Client: The target is a bacterial N-hydroxyarylamine O-acetyltransferase.

Target sequence: MHSDNFDLSLYFRRIGYSGPAAANTATLHALMRHQLFAIPFENLDVQAGKIVSMAPDDIADKLLQQRRGGYCYELNGLFTMALQTLGITYRFVAARPMFYPARRPKTHMAVIAEVDGRQWLCDLGVW

Starting nanobody, numbered sequentially along the chain: QVQLVESGGGLVRTGGSLRLSCAASGSLSGNYLMKWYRQAPGLQREWIATIEKSGMVAYASSVEGRFTGSRENEETVYLYLNNLEPEDTAVYYCEVLLLRYNRSYWGQGTQVTVSS

A model of the two together, with the target as the first chain:
Amino acid sequence: MHSDNFDLSLYFRRIGYSGPAAANTATLHALMRHQLFAIPFENLDVQAGKIVSMAPDDIADKLLQQRRGGYCYELNGLFTMALQTLGITYRFVAARPMFYPARRPKTHMAVIAEVDGRQWLCDLGVW
Amino acid sequence: QVQLVESGGGLVRTGGSLRLSCAASGSLSGNYLMKWYRQAPGLQREWIATIEKSGMVAYASSVEGRFTGSRENEETVYLYLNNLEPEDTAVYYCEVLLLRYNRSYWGQGTQVTVSS
Repeated sequence: MHSDNFDLSLYFRRIGYSGPAAANTATLHALMRHQLFAIPFENLDVQAGKIVSMAPDDIADKLLQQRRGGYCYELNGLFTMALQTLGITYRFVAARPMFYPARRPKTHMAVIAEVDGRQWLCDLGVW
Repeated sequence: QVQLVESGGGLVRTGGSLRLSCAASGSLSGNYLMKWYRQAPGLQREWIATIEKSGMVAYASSVEGRFTGSRENEETVYLYLNNLEPEDTAVYYCEVLLLRYNRSYWGQGTQVTVSS
């Protein structure tokens, strides 16, 4: 994802990360931990009847400038903006409810990142 | 439109240093990234560094600690290549990515050759 409202230094301040901007496994895991602790899952816009925007600029403004929490897609979307700036190859993956119908992961999106020759499952949409 | 000119490449010995520059001309509007890549013969293009408008620099693990990116102004960035090794031999490219439109502009590249 790309957003005019995204800046990696602003993202680092938002999540309280003070380490290097390096495209390695240690940084990937540190960014995940910091984002998970700093930016909560919230559905307040849905509960208020608002339309949750899928636009990258709206996601970045909400989570970075307004310092709100977000929905599954918003949280993972923001994380991919950081990955994009770090030059980390990634893809979105969807949950497959037919494998685990009793657990029922709904329309859940996560990220597969490629770092240090390995693929990593990244899910910032947990709560 | 945006045009990019890389410069500063050349032939150096192992352990040597170079400074590459990338100068953008044209309109840079909104937020944008200036990125460095390299491509060695027979290999895929490799991302090296990203320099944000704010001056924040992100590095690939292969060059972290040896290469330093910096922003001179809104239109010009540098890449300092230190402790060069023969495997750093490549054509080095600059990209400008306009974030609002997801639009990229590329330079022609500058050759870096590191001899034993």

Consultant: None of these binders has been made or tested, so every structure and binding effect here is a prediction.

Client: After the S54G mutation in the binder, does binding go down?

Consultant: Yes, it is predicted to go down sharply. S54, in CDR2, only grazes the target's D7 and S9, yet with glycine there the binder has no reliable placement. Such faint contacts don't explain so large a loss. The starting sequence remains the working design.

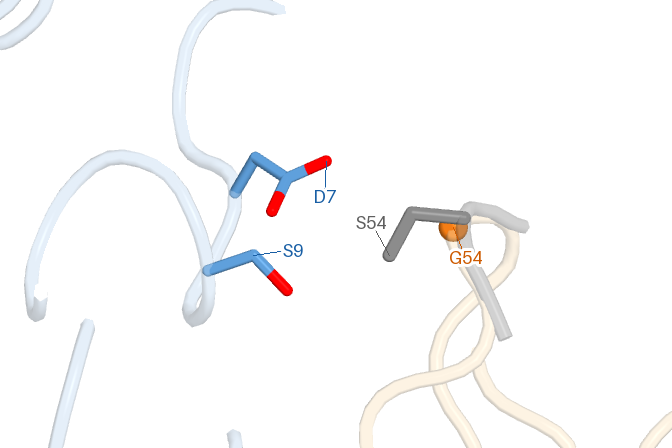
S54G beside target D7 and S9, with the old side chain in gray, the new one in orange and target residues in blue. Dashes in these pictures mark polar contacts in a single prediction; the discussion ignores those that don't recur across predictions.

Client: What is the expected effect of G30S on binding?

Consultant: It is expected to diminish binding. Position 30, in CDR1, just brushes the target's D4 as either glycine or serine, so the contacts offer no explanation. Glycine may allow a loop shape that suits serine less well. G30 stays.

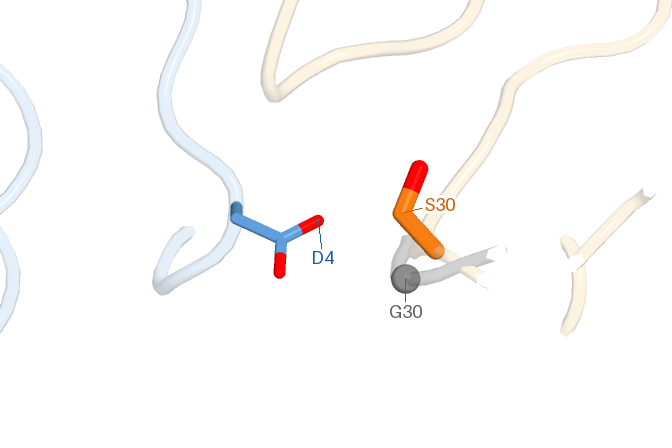
G30S near target D4.

Client: Does M56Q reduce the binder's affinity for the target?

Consultant: Yes, it greatly reduces predicted affinity. M56, in CDR2, lies against L8, S9 and F12 on a target helix, while the glutamine variant finds no convincing fit. Glutamine is similar in length, but its polar amide is probably a poor partner for the greasy leucine and phenylalanine. Methionine is kept.

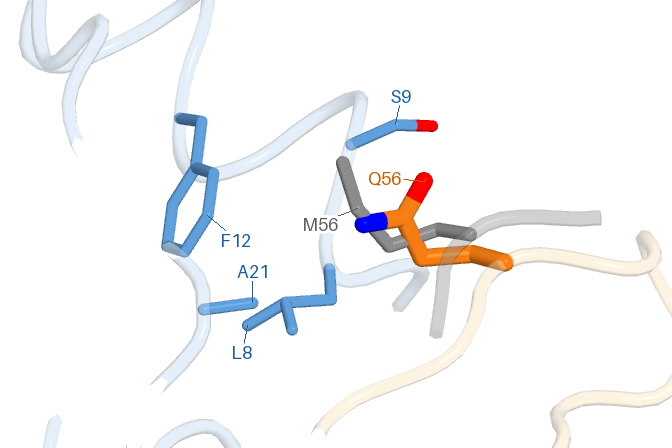
M56Q with target L8, S9, F12 and A21.

Client: Is L97H something I'd regret ordering, binding-wise?

Consultant: No, predicted binding improves a great deal. This CDR3 residue rests against the target's H2 both before and after the mutation, so no new contact accounts for the gain. A flat, polar ring that can hydrogen-bond may simply suit the target's histidine better than leucine does. L97H joins the working design.

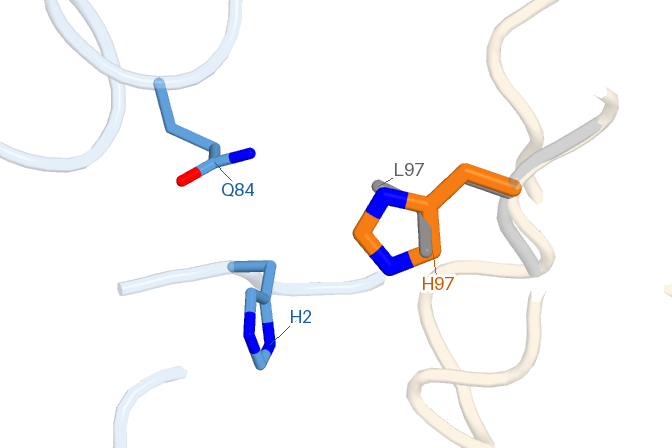
L97H with target H2 and Q84.

Client: With Y59F added, does binding go down?

Consultant: Yes, modelled binding goes down. Either residue at this CDR2 position makes backbone-to-backbone hydrogen bonds with the target's A21 and A23. Elsewhere, binder E64 gains a hydrogen bond to target N24, but binder M56 loses its packing against target L8. Removing the hydroxyl may shift how the binder sits. Y59 stays.

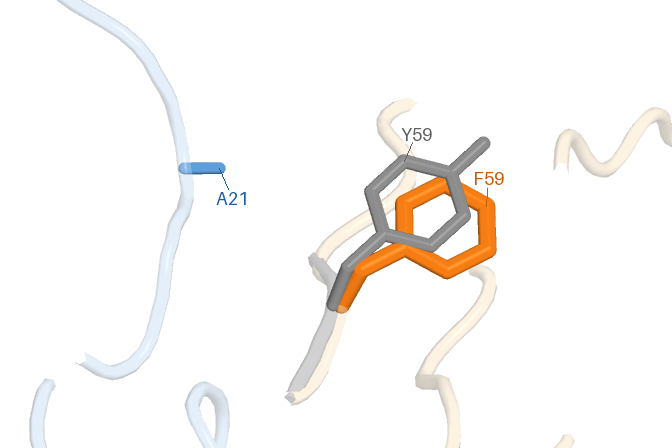
Y59F beside target A21.

Client: What effect should I expect from N31Y+E52W?

Consultant: Expect much weaker binding. N31, in CDR1, sits against the target's D4, bonds to it through the backbone, and hydrogen-bonds to the backbone of target F6. E52, in CDR2, contacts target D7, L8 and T85 and hydrogen-bonds to the backbone of L8 and S9. With both aromatics in place, no dependable complex emerges. Their bulk could disrupt these polar contacts, but the variant can't show which mutation is responsible. Neither is kept.

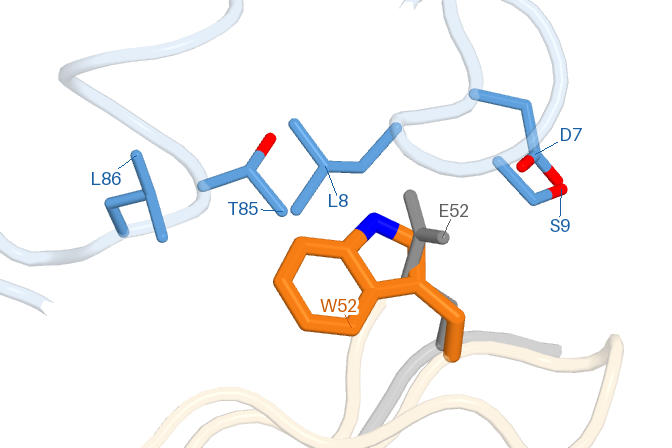
E52W with target D7, L8, S9, T85 and L86, the variant overlaid on the earlier design's pose.

Client: Does E52L alone reduce affinity?

Consultant: Yes, computed affinity falls steeply, and the binder no longer has a clear position on the target. E52 lies close to the target's D7, so removing a negative charge might look helpful. But leucine's side chain cannot accept hydrogen bonds from the backbone of target L8 and S9, and those bonds probably outweigh the repulsion. E52 stays.

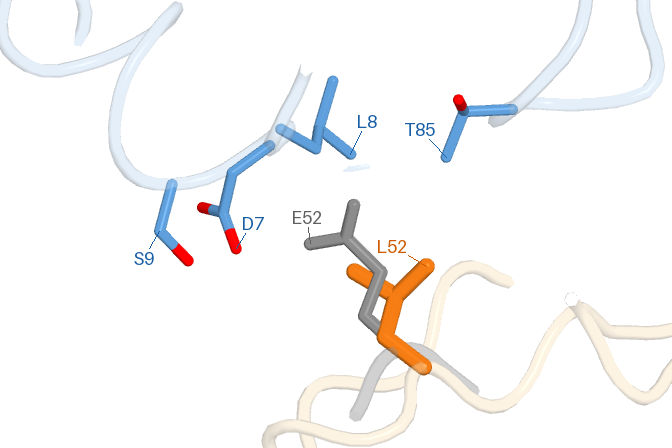
E52L with target D7, L8, S9 and T85.

Client: Would I regret ordering V57R?

Consultant: Probably; predicted binding gets much worse. V57, in CDR2, has only glancing contact with the target's A21, and the arginine variant's placement is uncertain. That contact alone doesn't explain the drop. A long, charged side chain might disturb the stretch carrying the binder's M56, A58 and Y59, which all meet the target. Valine is retained.

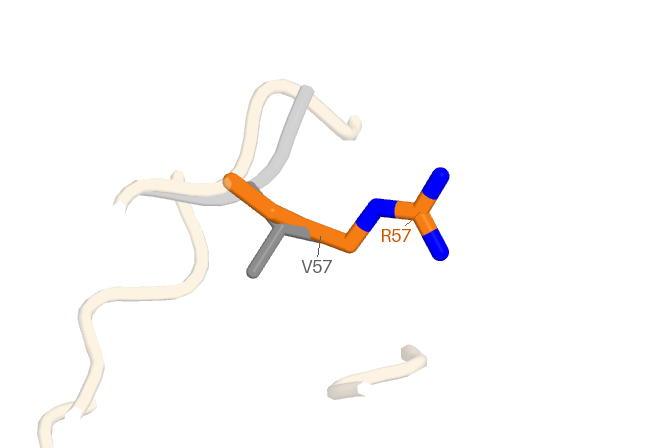
V57R, with no target residue close enough to be drawn.

Client: After Y59T, does binding go down?

Consultant: Yes, it is predicted to drop a long way. Threonine keeps the backbone pairing with target A21 but loses the one with A23. Although these bonds use the main chain, the tyrosine side chain may help hold it in position. Neither phenylalanine nor threonine matches it, so the working design keeps Y59.

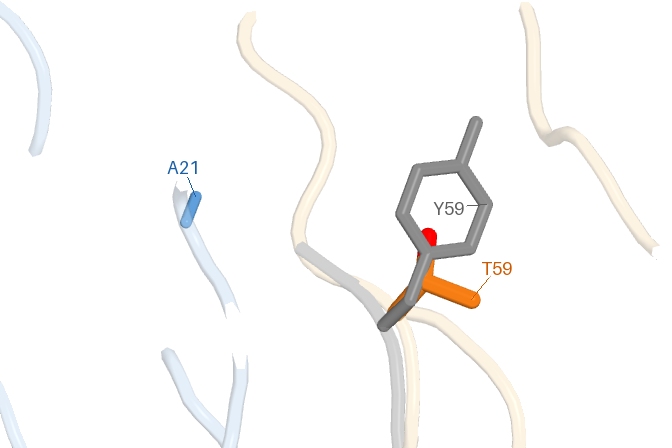
Y59T beside target A21.

Client: What is S54H expected to do to binding?

Consultant: It is expected to diminish it severely. Serine lightly touches the target's D7 and S9, whereas histidine skims only D7. That small difference leaves the result largely unexplained, though a larger residue might unsettle the CDR2 turn near the binder's E52. The mutation is dropped.

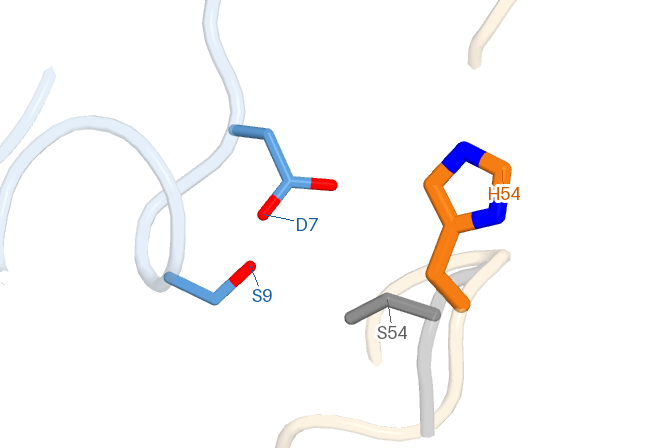
S54H near target D7 and S9.

Client: Does R100G reduce affinity?

Consultant: Yes, the predicted reduction is large. In the working design, R100 of CDR3 leans on the target's D4 and forms a salt bridge with it. The glycine variant has no well-defined bound arrangement. It gives up both the positive charge and the contact surface, and may loosen the loop too. R100 stays.

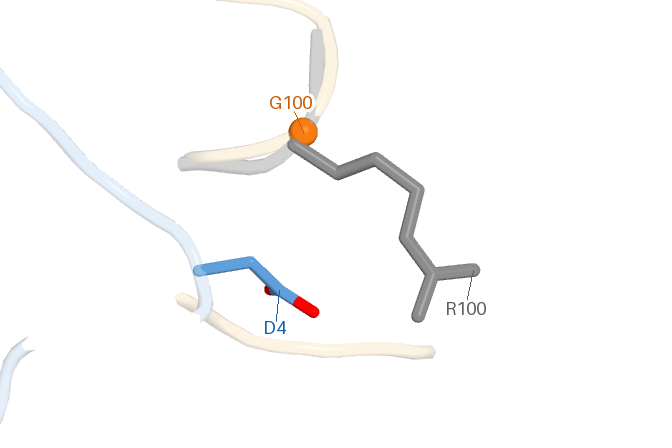
R100G with target D4, the variant overlaid on the earlier design's pose.

Client: Is L99F an order I'd regret?

Consultant: Probably; modelled binding is far poorer. L99, in CDR3, sits at the fringe of the target's H2, S3 and D4, and with phenylalanine the binder can't be placed with any certainty. A rigid, hydrophobic ring is plausibly a bad match for this polar stretch. The working design is unchanged.

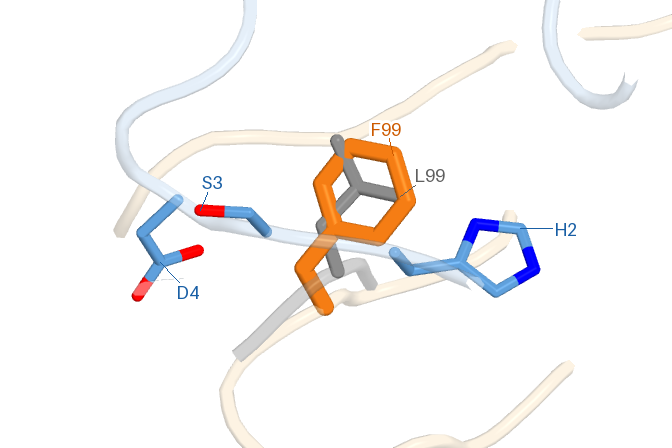
L99F with target H2, S3 and D4.

Client: Does binding go down after N31R?

Consultant: Yes, heavily, according to the prediction. Arginine might seem a natural partner for the target's acidic D4 and D7, but this variant yields no trustworthy complex. The short asparagine fits against target D4 and reaches the backbone of F6, a geometry that a much longer side chain probably can't reproduce. N31 stays.

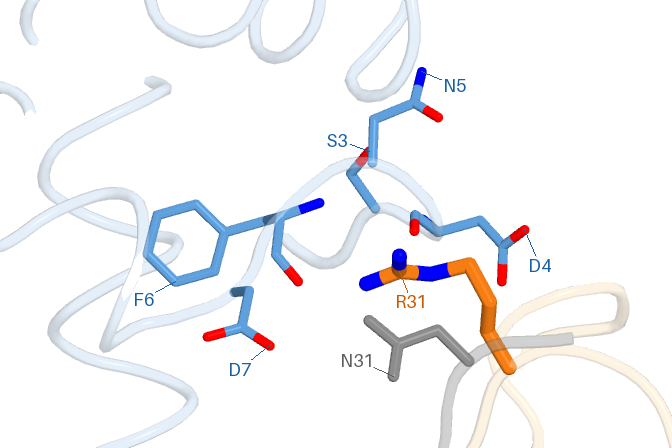
N31R with target S3, D4, N5, F6 and D7, the variant overlaid on the earlier design's pose.

Client: What is the expected effect of S54G+L99K?

Consultant: It is expected to enhance binding. Where leucine made only marginal contact, K99 lies against the target's S3, hydrogen-bonds to the backbone of F6 and forms a salt bridge with D7. G54 gives up serine's light touch on target D7 and S9 and makes no lasting contact.

Other hydrogen bonds appear, from binder N31 to target D7, from binder H97 to target H2, and from the backbone of binder R100 to target D4. Packing is lost between binder E52 and target T85, and between binder N102 and target H2.

Lysine's fit to this acidic segment is a tempting explanation, since S54G alone hurts the starting design. But that design lacks H97, and no variant isolates L99K, so the gain belongs to the pair. Both enter the working design.

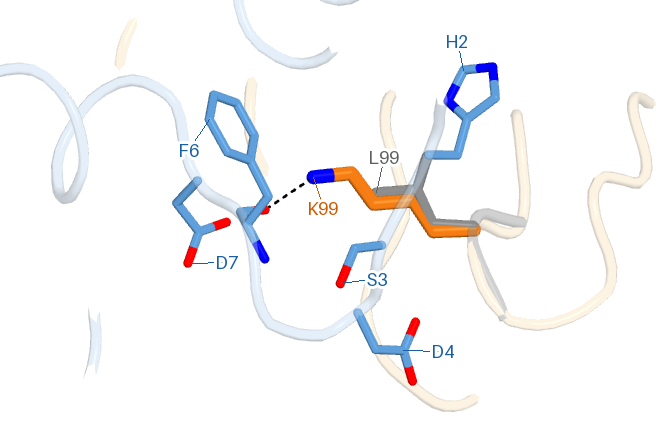
L99K with target H2, S3, D4, F6 and D7.

Client: Does T50K reduce affinity?

Consultant: Yes, it cuts predicted affinity drastically. T50, in CDR2, hydrogen-bonds to the backbone of the target's T85, in a helix, while the lysine variant has no settled way of binding. The site probably has room for a small hydroxyl-bearing residue but not a long, charged one. T50 is kept.

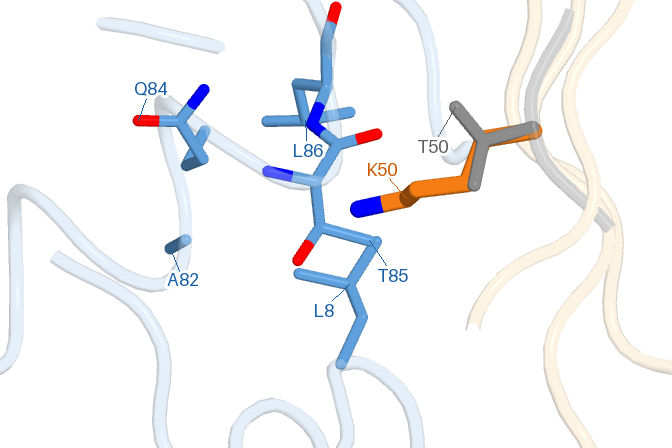
T50K with target L8, A82, Q84, T85 and L86, the variant overlaid on the earlier design's pose.

Client: Binding-wise, would I regret N102F?

Consultant: Probably; predicted binding gets worse. N102, in CDR3, hardly reaches the target's H2, whereas phenylalanine presses against it. Binder K99 also gains contact with H2, and binder E52 regains its packing against target T85. These additions don't explain the decline, but they show that more contact need not mean a better design. N102 stays.

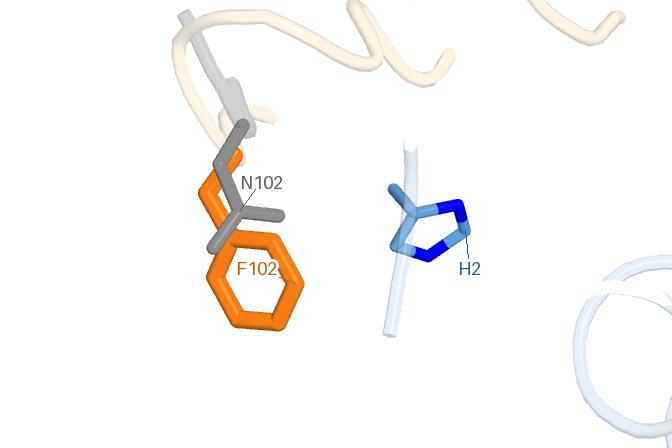
N102F beside target H2.

Client: Which design comes out best overall?

Consultant: The one carrying S54G+L97H+L99K. It is predicted to bind far better than the starting nanobody, and its interface is modelled with confidence.

Its sequence is: QVQLVESGGGLVRTGGSLRLSCAASGSLSGNYLMKWYRQAPGLQREWIATIEKGGMVAYASSVEGRFTGSRENEETVYLYLNNLEPEDTAVYYCEVHLKRYNRSYWGQGTQVTVSS

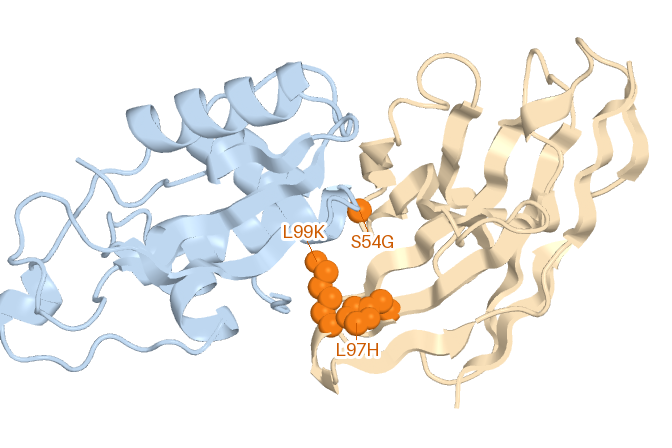
The whole final complex, with the target in pale blue, the binder in pale orange and the S54G, L97H and L99K sites as orange spheres.

Client: What does this target want from a binder?

Consultant: Along the target's H2 to D7, the predictions favor well-placed polar and positive side chains. On the binder, that means histidine at 97 for target H2, arginine at 100 for D4, and a compact asparagine at 31 for D7 and the backbone of D4 and F6. Lysine at 99 pairs with target D7, though its benefit is seen only together with glycine at 54.

At the target's helices, they favor glutamate at binder position 52 to hydrogen-bond with L8 and S9, hydrophobic methionine at 56 against L8 and F12, and a small threonine at 50 for the backbone of T85. Tyrosine is preferred at 59, whose backbone pairs with target A21 and A23. The binder's framework W47 covers target A23, L86 and G87, and its A58 meets A21, but no variant probes either position.

The predictions argue against trading short hydrogen-bonding side chains for long, charged ones at binder positions 31 and 50, making 56 polar, or swapping E52 for a hydrophobic residue just to remove a charge repulsion. They also disfavor phenylalanine at 99 or 102, and stripping the side chain from 100. Even binder positions 30, 54 and 57 call for care, because a residue that scarcely meets the target can still matter to predicted binding.